Substitutions in a nanobody against a DUF4258 domain

The nanobody covers a surface where helices meet strands on a DUF4258 domain-containing protein from Candidatus Methanofastidiosa. This surface offers a hydrophobic helical patch, acidic side chains and exposed strand backbone. All structures and outcomes here are computed predictions, untested by experiment.

Target sequence: MPQNQKNEVQELKEKLKLFSKDNVQYSDHFLIRMAQRDGNLEEVIALLLNPEKLVYFYKEKSNQGEIVYNLHFKISNTKTLKLPVIINRSGHKNLYIITYIMIYEPWKKAAKKWIY

Starting nanobody: QVQLQESGGGLVQAGGSLRLSCAASGNILNIIATGWYRQAPGKERELVASILIVGLTDYADSVKGRFTISRDNAKNTVYLQMNSLKPEDTAVYYCAAARARPGRNGRIGEEDYDYWGQGTQVTVSS

Predicted starting complex, target first:
Amino acid sequence: MPQNQKNEVQELKEKLKLFSKDNVQYSDHFLIRMAQRDGNLEEVIALLLNPEKLVYFYKEKSNQGEIVYNLHFKISNTKTLKLPVIINRSGHKNLYIITYIMIYEPWKKAAKKWIY
Amino acid sequence: QVQLQESGGGLVQAGGSLRLSCAASGNILNIIATGWYRQAPGKERELVASILIVGLTDYADSVKGRFTISRDNAKNTVYLQMNSLKPEDTAVYYCAAARARPGRNGRIGEEDYDYWGQGTQVTVSS
Repeated sequence: MPQNQKNEVQELKEKLKLFSKDNVQYSDHFLIRMAQRDGNLEEVIALLLNPEKLVYFYKEKSNQGEIVYNLHFKISNTKTLKLPVIINRSGHKNLYIITYIMIYEPWKKAAKKWIY
Repeated sequence: QVQLQESGGGLVQAGGSLRLSCAASGNILNIIATGWYRQAPGKERELVASILIVGLTDYADSVKGRFTISRDNAKNTVYLQMNSLKPEDTAVYYCAAARARPGRNGRIGEEDYDYWGQGTQVTVSS
């Protein structure tokens, strides 16, 4: 990974650490997707707020013009958790989780799916 | 359409226990939360306990440590185990379920519950 991308990931990690559990919000779709994958909400909140496993992200705009941070967490050598998140949605201090995507591939392959 | 059927109410002495059941049927795939509400005569209906599809629970302060909400996914049934019952727990208990909707941010209030059971009476004698 280029050194500039490593610096951007580290800067985002420091930004995420400024949030607390009370700042975490999520869609109903996230709840359904996480339940379908036997995910754990406390584990997801911990990954976001103590983001040592964050290895990659890219940004995109939603249909409503919001900046979506597509966070990629290395869960294991064969699993990557992708969380699309809006930071400070509507100008309030929050982390808004749009959905829960478990990718059964190493994170470098998971990142290539979007890049291509 | 979702149907909710409560059972397990009745008369019990103070200090006793009851277990309420809420069996869900119909188109239940989009249900993201189930809750127990109660209403005593002359009082507003209040949340007792709730459980999200992901297993996160919440309790009214007045029942913490005495009541436990749980879910059996195989039977599509949510339970309320009520221990150390007090006369103040006397009420009609209602099961309610909320479906997924766009634009919600994780907070589910009473107004968000789309389906309600008919209620079951719990009477705690002194």

Numbering runs sequentially along each chain, not by an antibody scheme. At the start, the binder's Ile32, in the CDR1 loop, rests against the target's Asp28 and the target's own Ile32. CDR2 covers target Leu31, Met34 and Ala35, while CDR3 reaches target Gln25, Tyr26, Asp28 and Tyr96. Each mutant is made from, and compared with, the best design so far.

1. Problem: Is the predicted effect of I32L/A100L on affinity positive, negative or null? Solution: Strongly negative. Binder Ile32 and Ala100, in CDR3, both start out against target Asp28, and the mutant cannot be placed reliably. Altered branching at 32 or extra bulk at 100 may spoil the fit, but their effects cannot be separated.

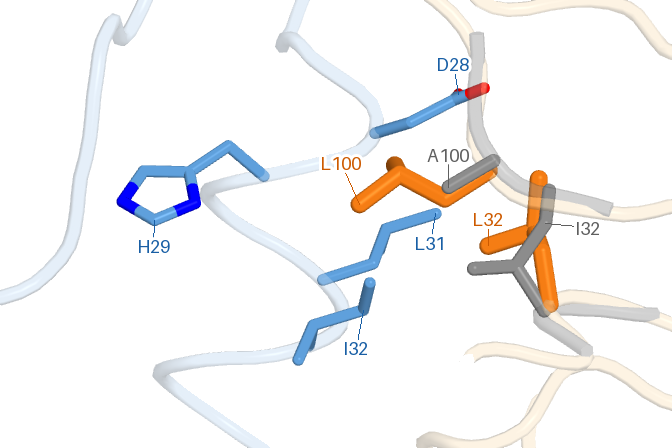
I32L/A100L is overlaid on the earlier pose near target Asp28, His29, Leu31 and Ile32, with old side chains gray, new ones orange and target residues blue. Each close-up shows one of several predicted models, with close polar atoms joined by dashes; the discussion ignores those that don't recur across predictions.

2. Problem: What is the expected effect of I32L/N105R on binding? Solution: It is expected to diminish binding greatly. Besides reshaping binder Ile32, it replaces Asn105 in CDR3, which lies against target Gln25 and forms a backbone-to-backbone hydrogen bond with target Tyr26. No dependable pose emerges. I32L is common to both losses so far, but either partner substitution could also be harmful.

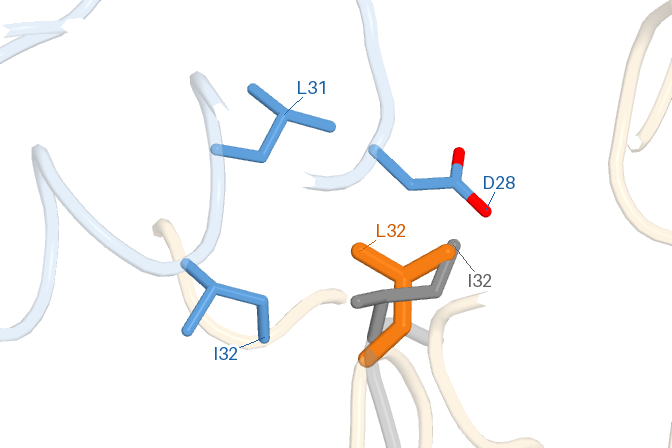
I32L is shown with target Asp28, Leu31 and Ile32.

3. Problem: What is the call on N105L: keep, cut or indifferent? Solution: Cut; predicted binding worsens. Leucine settles against target Tyr96 instead of Gln25, and both it and binder Gly106 lose their backbone hydrogen bonds to target Tyr26. The hydrophobic side chain seems to draw the loop away from the strand.

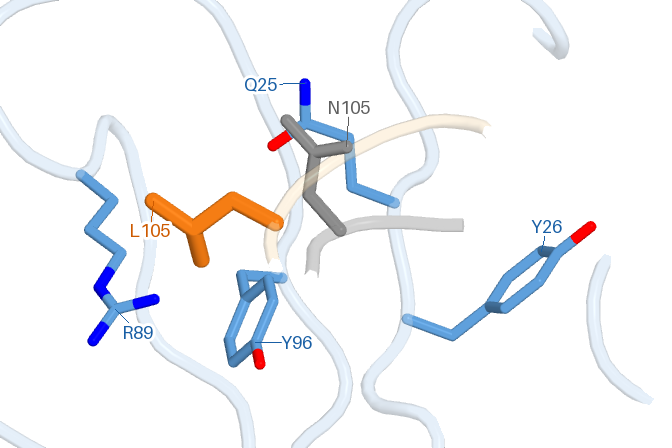
N105L is shown with target Gln25, Tyr26, Arg89 and Tyr96.

4. Problem: Is N105L/I108R predicted to bind more strongly or more weakly than the best design so far? Solution: More weakly. Binder Leu105 meets target Ser27 and Tyr96, giving up Gln25 and Tyr26. In CDR3, Ile108 has no lasting contact, whereas Arg108 forms a salt bridge with target Asp28. Binder Arg104 loses its own bridge to Asp28 and its hydrogen bond to target Tyr96, so the arginines may compete. New CDR2 contacts with target Leu31, Leu41 and Glu42 do not compensate.

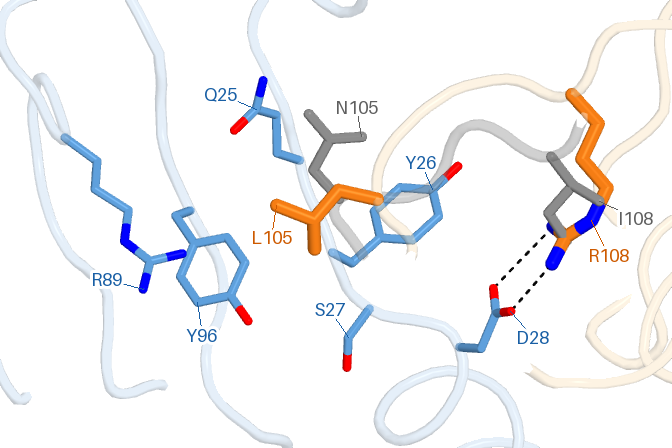
N105L/I108R is shown with target Gln25, Tyr26, Ser27, Asp28, Arg89 and Tyr96.

5. Problem: Is the modelled effect of N105D on affinity positive, negative or null? Solution: Negative. Aspartate keeps roughly the shape of the asparagine beside target Gln25 and Tyr26 but adds a negative charge. That charge may be unwelcome near target Asp28, although the mutant's placement is too uncertain to tell.

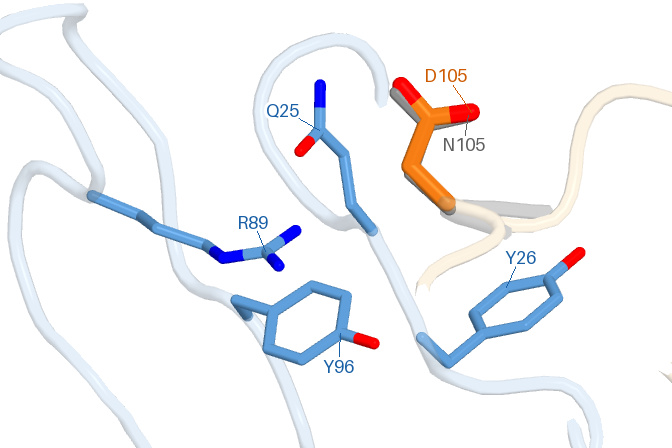
N105D is shown with target Gln25, Tyr26, Arg89 and Tyr96.

6. Problem: How is L52A/A100G expected to affect binding? Solution: It is expected to diminish binding sharply. Leu52 in CDR2 only grazes target Tyr26, and binder Ala100 touches target Asp28. With both trimmed, no convincing complex is found. Glycine may loosen CDR3, or the leucine may be needed to support the binder's loops.

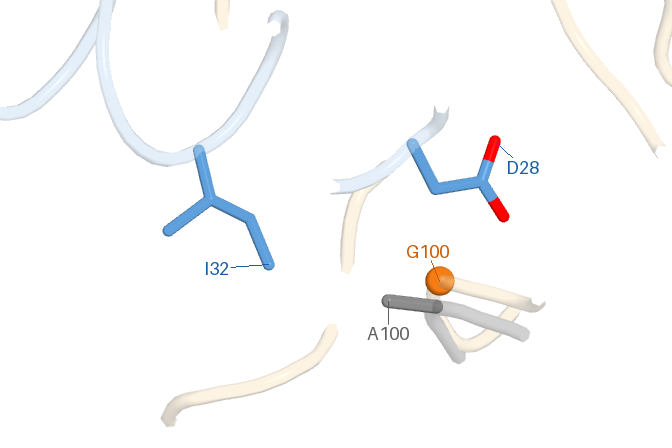
A100G is overlaid on the earlier pose beside target Asp28 and Ile32.

7. Problem: Keep, cut or indifferent for R104M? Solution: Cut; predicted binding is far worse. Arg104 in CDR3 lies against target Asp28, forms a salt bridge with it and makes a backbone hydrogen bond to target Tyr96. Methionine is long but uncharged, and the mutant has no reliable pose. The charge pair probably anchors the loop.

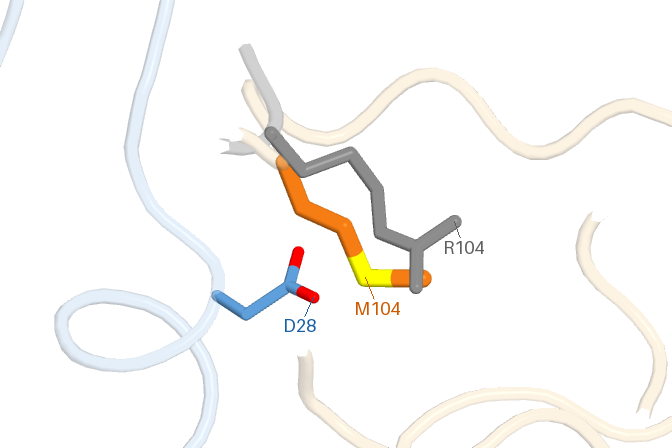
R104M is overlaid on the earlier pose beside target Asp28.

8. Problem: Is L56N/R99K modelled as a stronger or weaker binder than the best design so far? Solution: Stronger, and both substitutions carry forward. Leu56 in CDR2 merely brushes target Tyr26 and Leu41, while Asn56 sits against Leu41 and hydrogen-bonds to target Glu42. Position 99 in CDR3 hardly reaches target Asp28 as either arginine or lysine. An amide donating to a carboxylate is the likelier source of the gain, though neither substitution is tried alone.

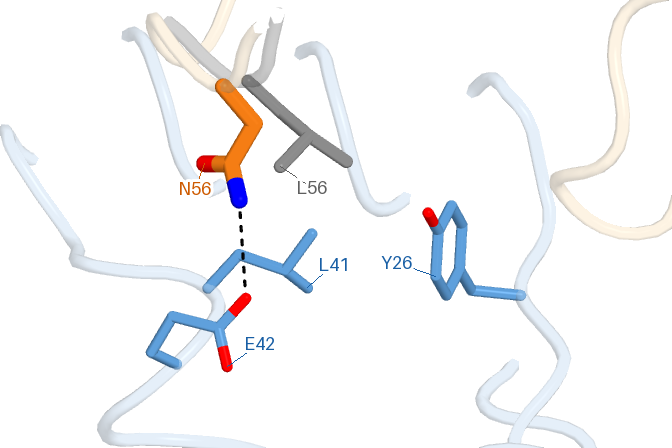
L56N is shown with target Tyr26, Leu41 and Glu42.

9. Problem: Is the computed effect of I53W/N56L on affinity positive, negative or null? Solution: Negative, by a wide margin. Ile53 in CDR2 fits against target Leu31 and Ala35, where tryptophan may be too large. Restoring binder Leu56 also removes the amide that bonds to target Glu42. Without a trustworthy pose, either could be responsible.

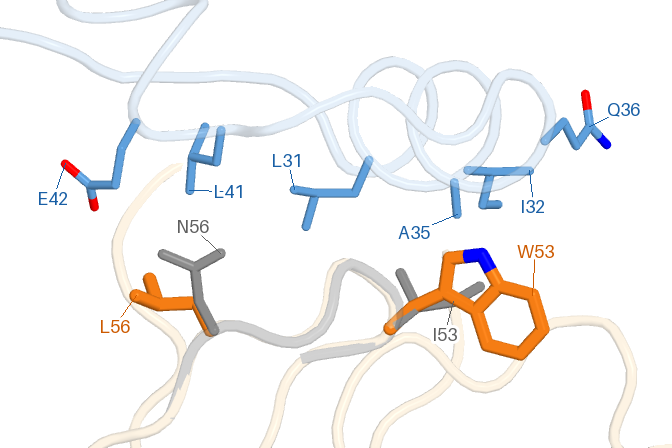
I53W/N56L is overlaid on the earlier pose near target Leu31, Ile32, Ala35, Gln36, Leu41 and Glu42.

10. Problem: What is A100P expected to do to binding? Solution: It is expected to enhance binding, and it joins L56N/R99K. Alanine at this CDR3 position touches target Asp28, whereas proline rests on target Ile32. Its nonpolar ring suits that hydrophobic neighbor, and its restricted backbone may also steady the loop.

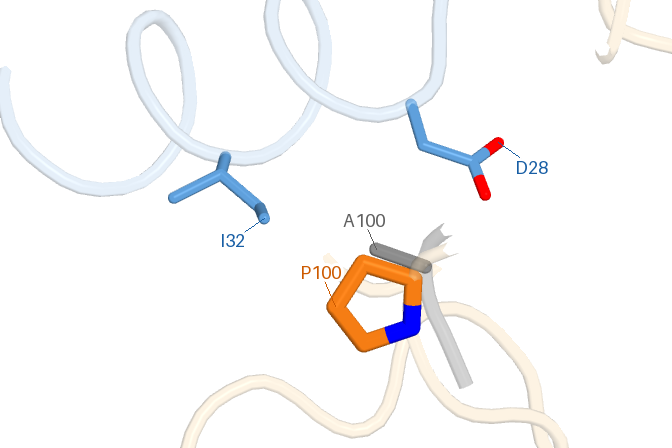
A100P is shown with target Asp28 and Ile32.

11. Problem: What is the call on G106S: keep, cut or indifferent? Solution: Cut; modelled binding worsens. Serine retains this CDR3 glycine's backbone hydrogen bond with target Tyr26 and adds packing there. Binder Pro100 gains contact with target Asp28, and binder Asn105 hydrogen-bonds to target Arg89 but loses its backbone bond to Tyr26. Intact backbone pairing appears to be worth more than the added contacts.

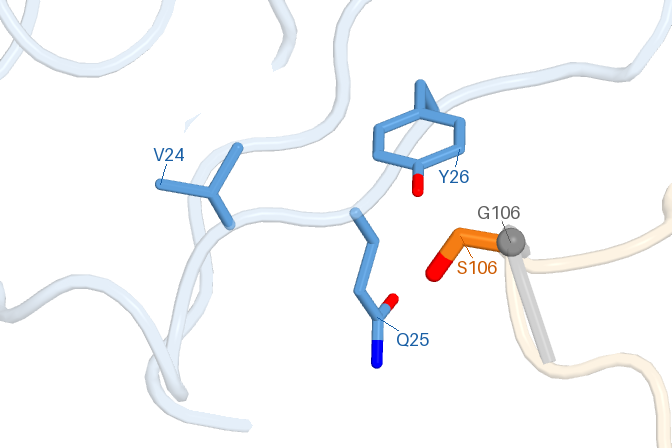
G106S is shown with target Val24, Gln25 and Tyr26.

12. Problem: Is I53Y/R101Y predicted to be a stronger or weaker binder than the best design so far? Solution: Much weaker. An aromatic ring again replaces binder Ile53 beside target Leu31 and Ala35. Another replaces Arg101 in CDR3, which makes a backbone hydrogen bond to target Asp28. Crowding at the helix is plausible, but the pose is uncertain and neither change is isolated.

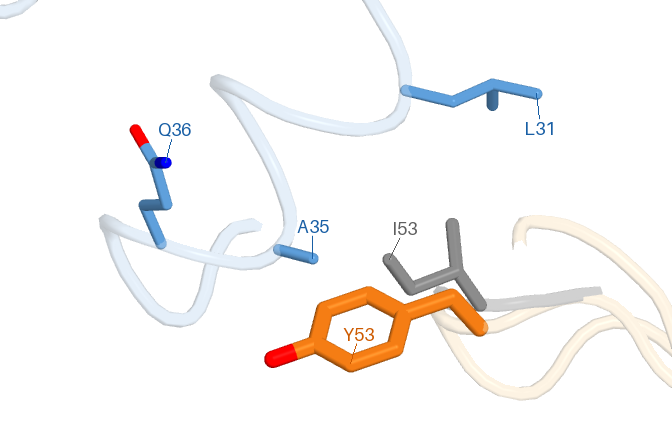
I53Y is overlaid on the earlier pose near target Leu31, Ala35 and Gln36.

13. Problem: Is the predicted effect of N105I on affinity positive, negative or null? Solution: Negative. Isoleucine keeps contact with target Gln25 and adds Tyr96, while binder Pro100 gains target Asp28. However, position 105 loses its backbone bond to target Tyr26, and binder Arg104 loses its bond to Tyr96. As with leucine, hydrophobic packing seems a poor exchange for hydrogen bonds here.

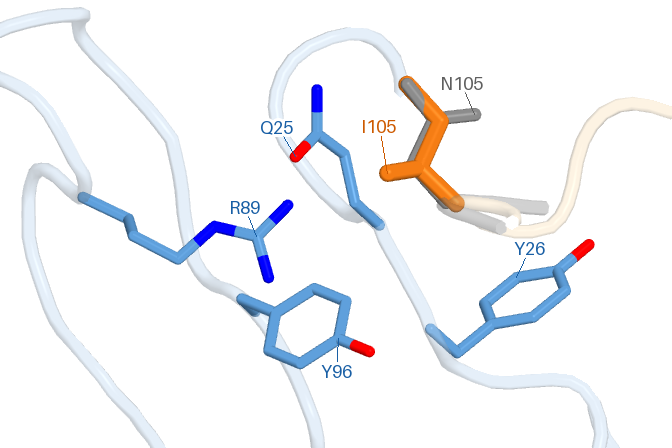
N105I is shown with target Gln25, Tyr26, Arg89 and Tyr96.

14. Problem: What is the expected effect of I32L/P100A on binding? Solution: It is expected to diminish binding severely. Binder Ile32 by now contacts target Asp28, Leu31 and Ile32, sharing the last with binder Pro100. The mutant finds no credible placement. Undoing the proline probably explains part of the loss, and leucine may fit the helix less well than the beta-branched isoleucine.

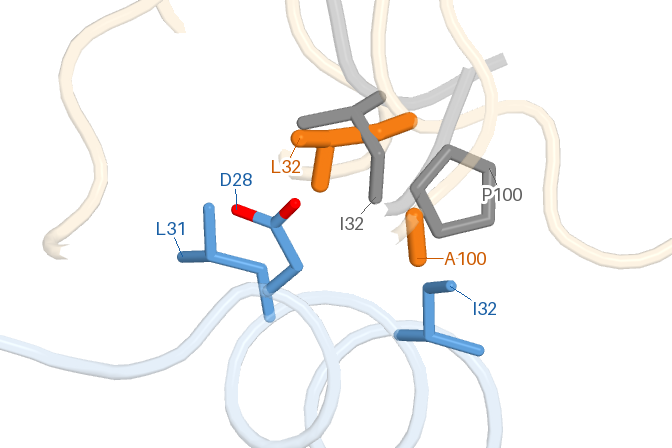
I32L/P100A is shown with target Asp28, Leu31 and Ile32.

15. Problem: Keep, cut or indifferent for I32F/N105V? Solution: Cut; computed binding worsens greatly. Phenylalanine may crowd target Asp28, Leu31 and Ile32, where the binder's isoleucine fits. Valine may disturb the pairing with target Tyr26, as leucine and isoleucine do at binder position 105. The complex is too uncertain to confirm either idea.

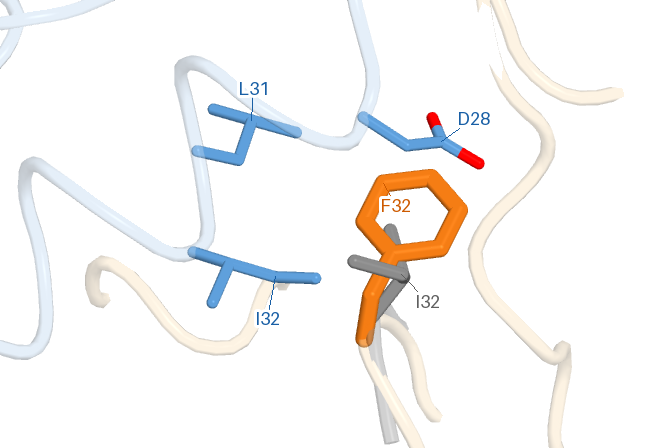
I32F is overlaid on the earlier pose near target Asp28, Leu31 and Ile32.

The best design overall carries L56N/R99K/A100P. It is predicted to bind far better than the starting nanobody, and its interface is modelled with moderate confidence.

Final nanobody: QVQLQESGGGLVQAGGSLRLSCAASGNILNIIATGWYRQAPGKERELVASILIVGNTDYADSVKGRFTISRDNAKNTVYLQMNSLKPEDTAVYYCAAAKPRPGRNGRIGEEDYDYWGQGTQVTVSS

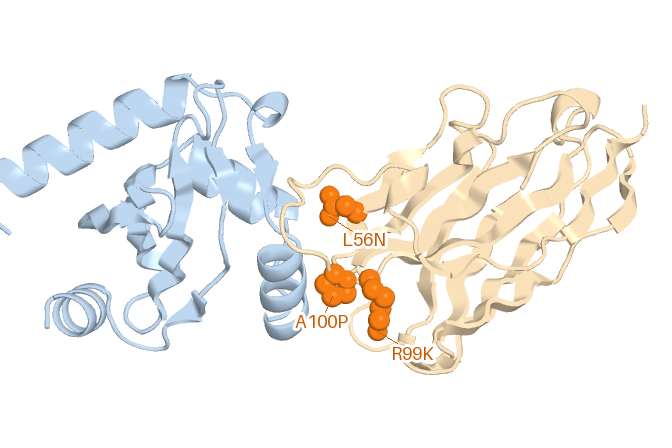
The whole final complex shows the target in pale blue and the binder in pale orange, with the L56N/R99K/A100P side chains as orange spheres.

On the target's helical patch of Leu31, Ile32, Met34 and Ala35, the predictions favor compact nonpolar binder residues: Ile32, Ile53, Val54 and Pro100. For the acidic residues, they favor a positive charge, binder Arg104, facing target Asp28, and probably a hydrogen-bond donor, binder Asn56, facing target Glu42. Along the strand, they favor binder Asn105 and Gly106, whose backbones pair with target Tyr26.

The predictions argue against removing the charge at binder position 104, placing hydrophobic or acidic residues at 105, or enlarging Gly106 to serine. Aromatics at 53, leucine or phenylalanine at 32, leucine or glycine at 100 and arginine at 108 also look unfavorable, though each appears only alongside another substitution. Above all, they favor adding contacts only where the existing salt bridge and backbone pairing survive.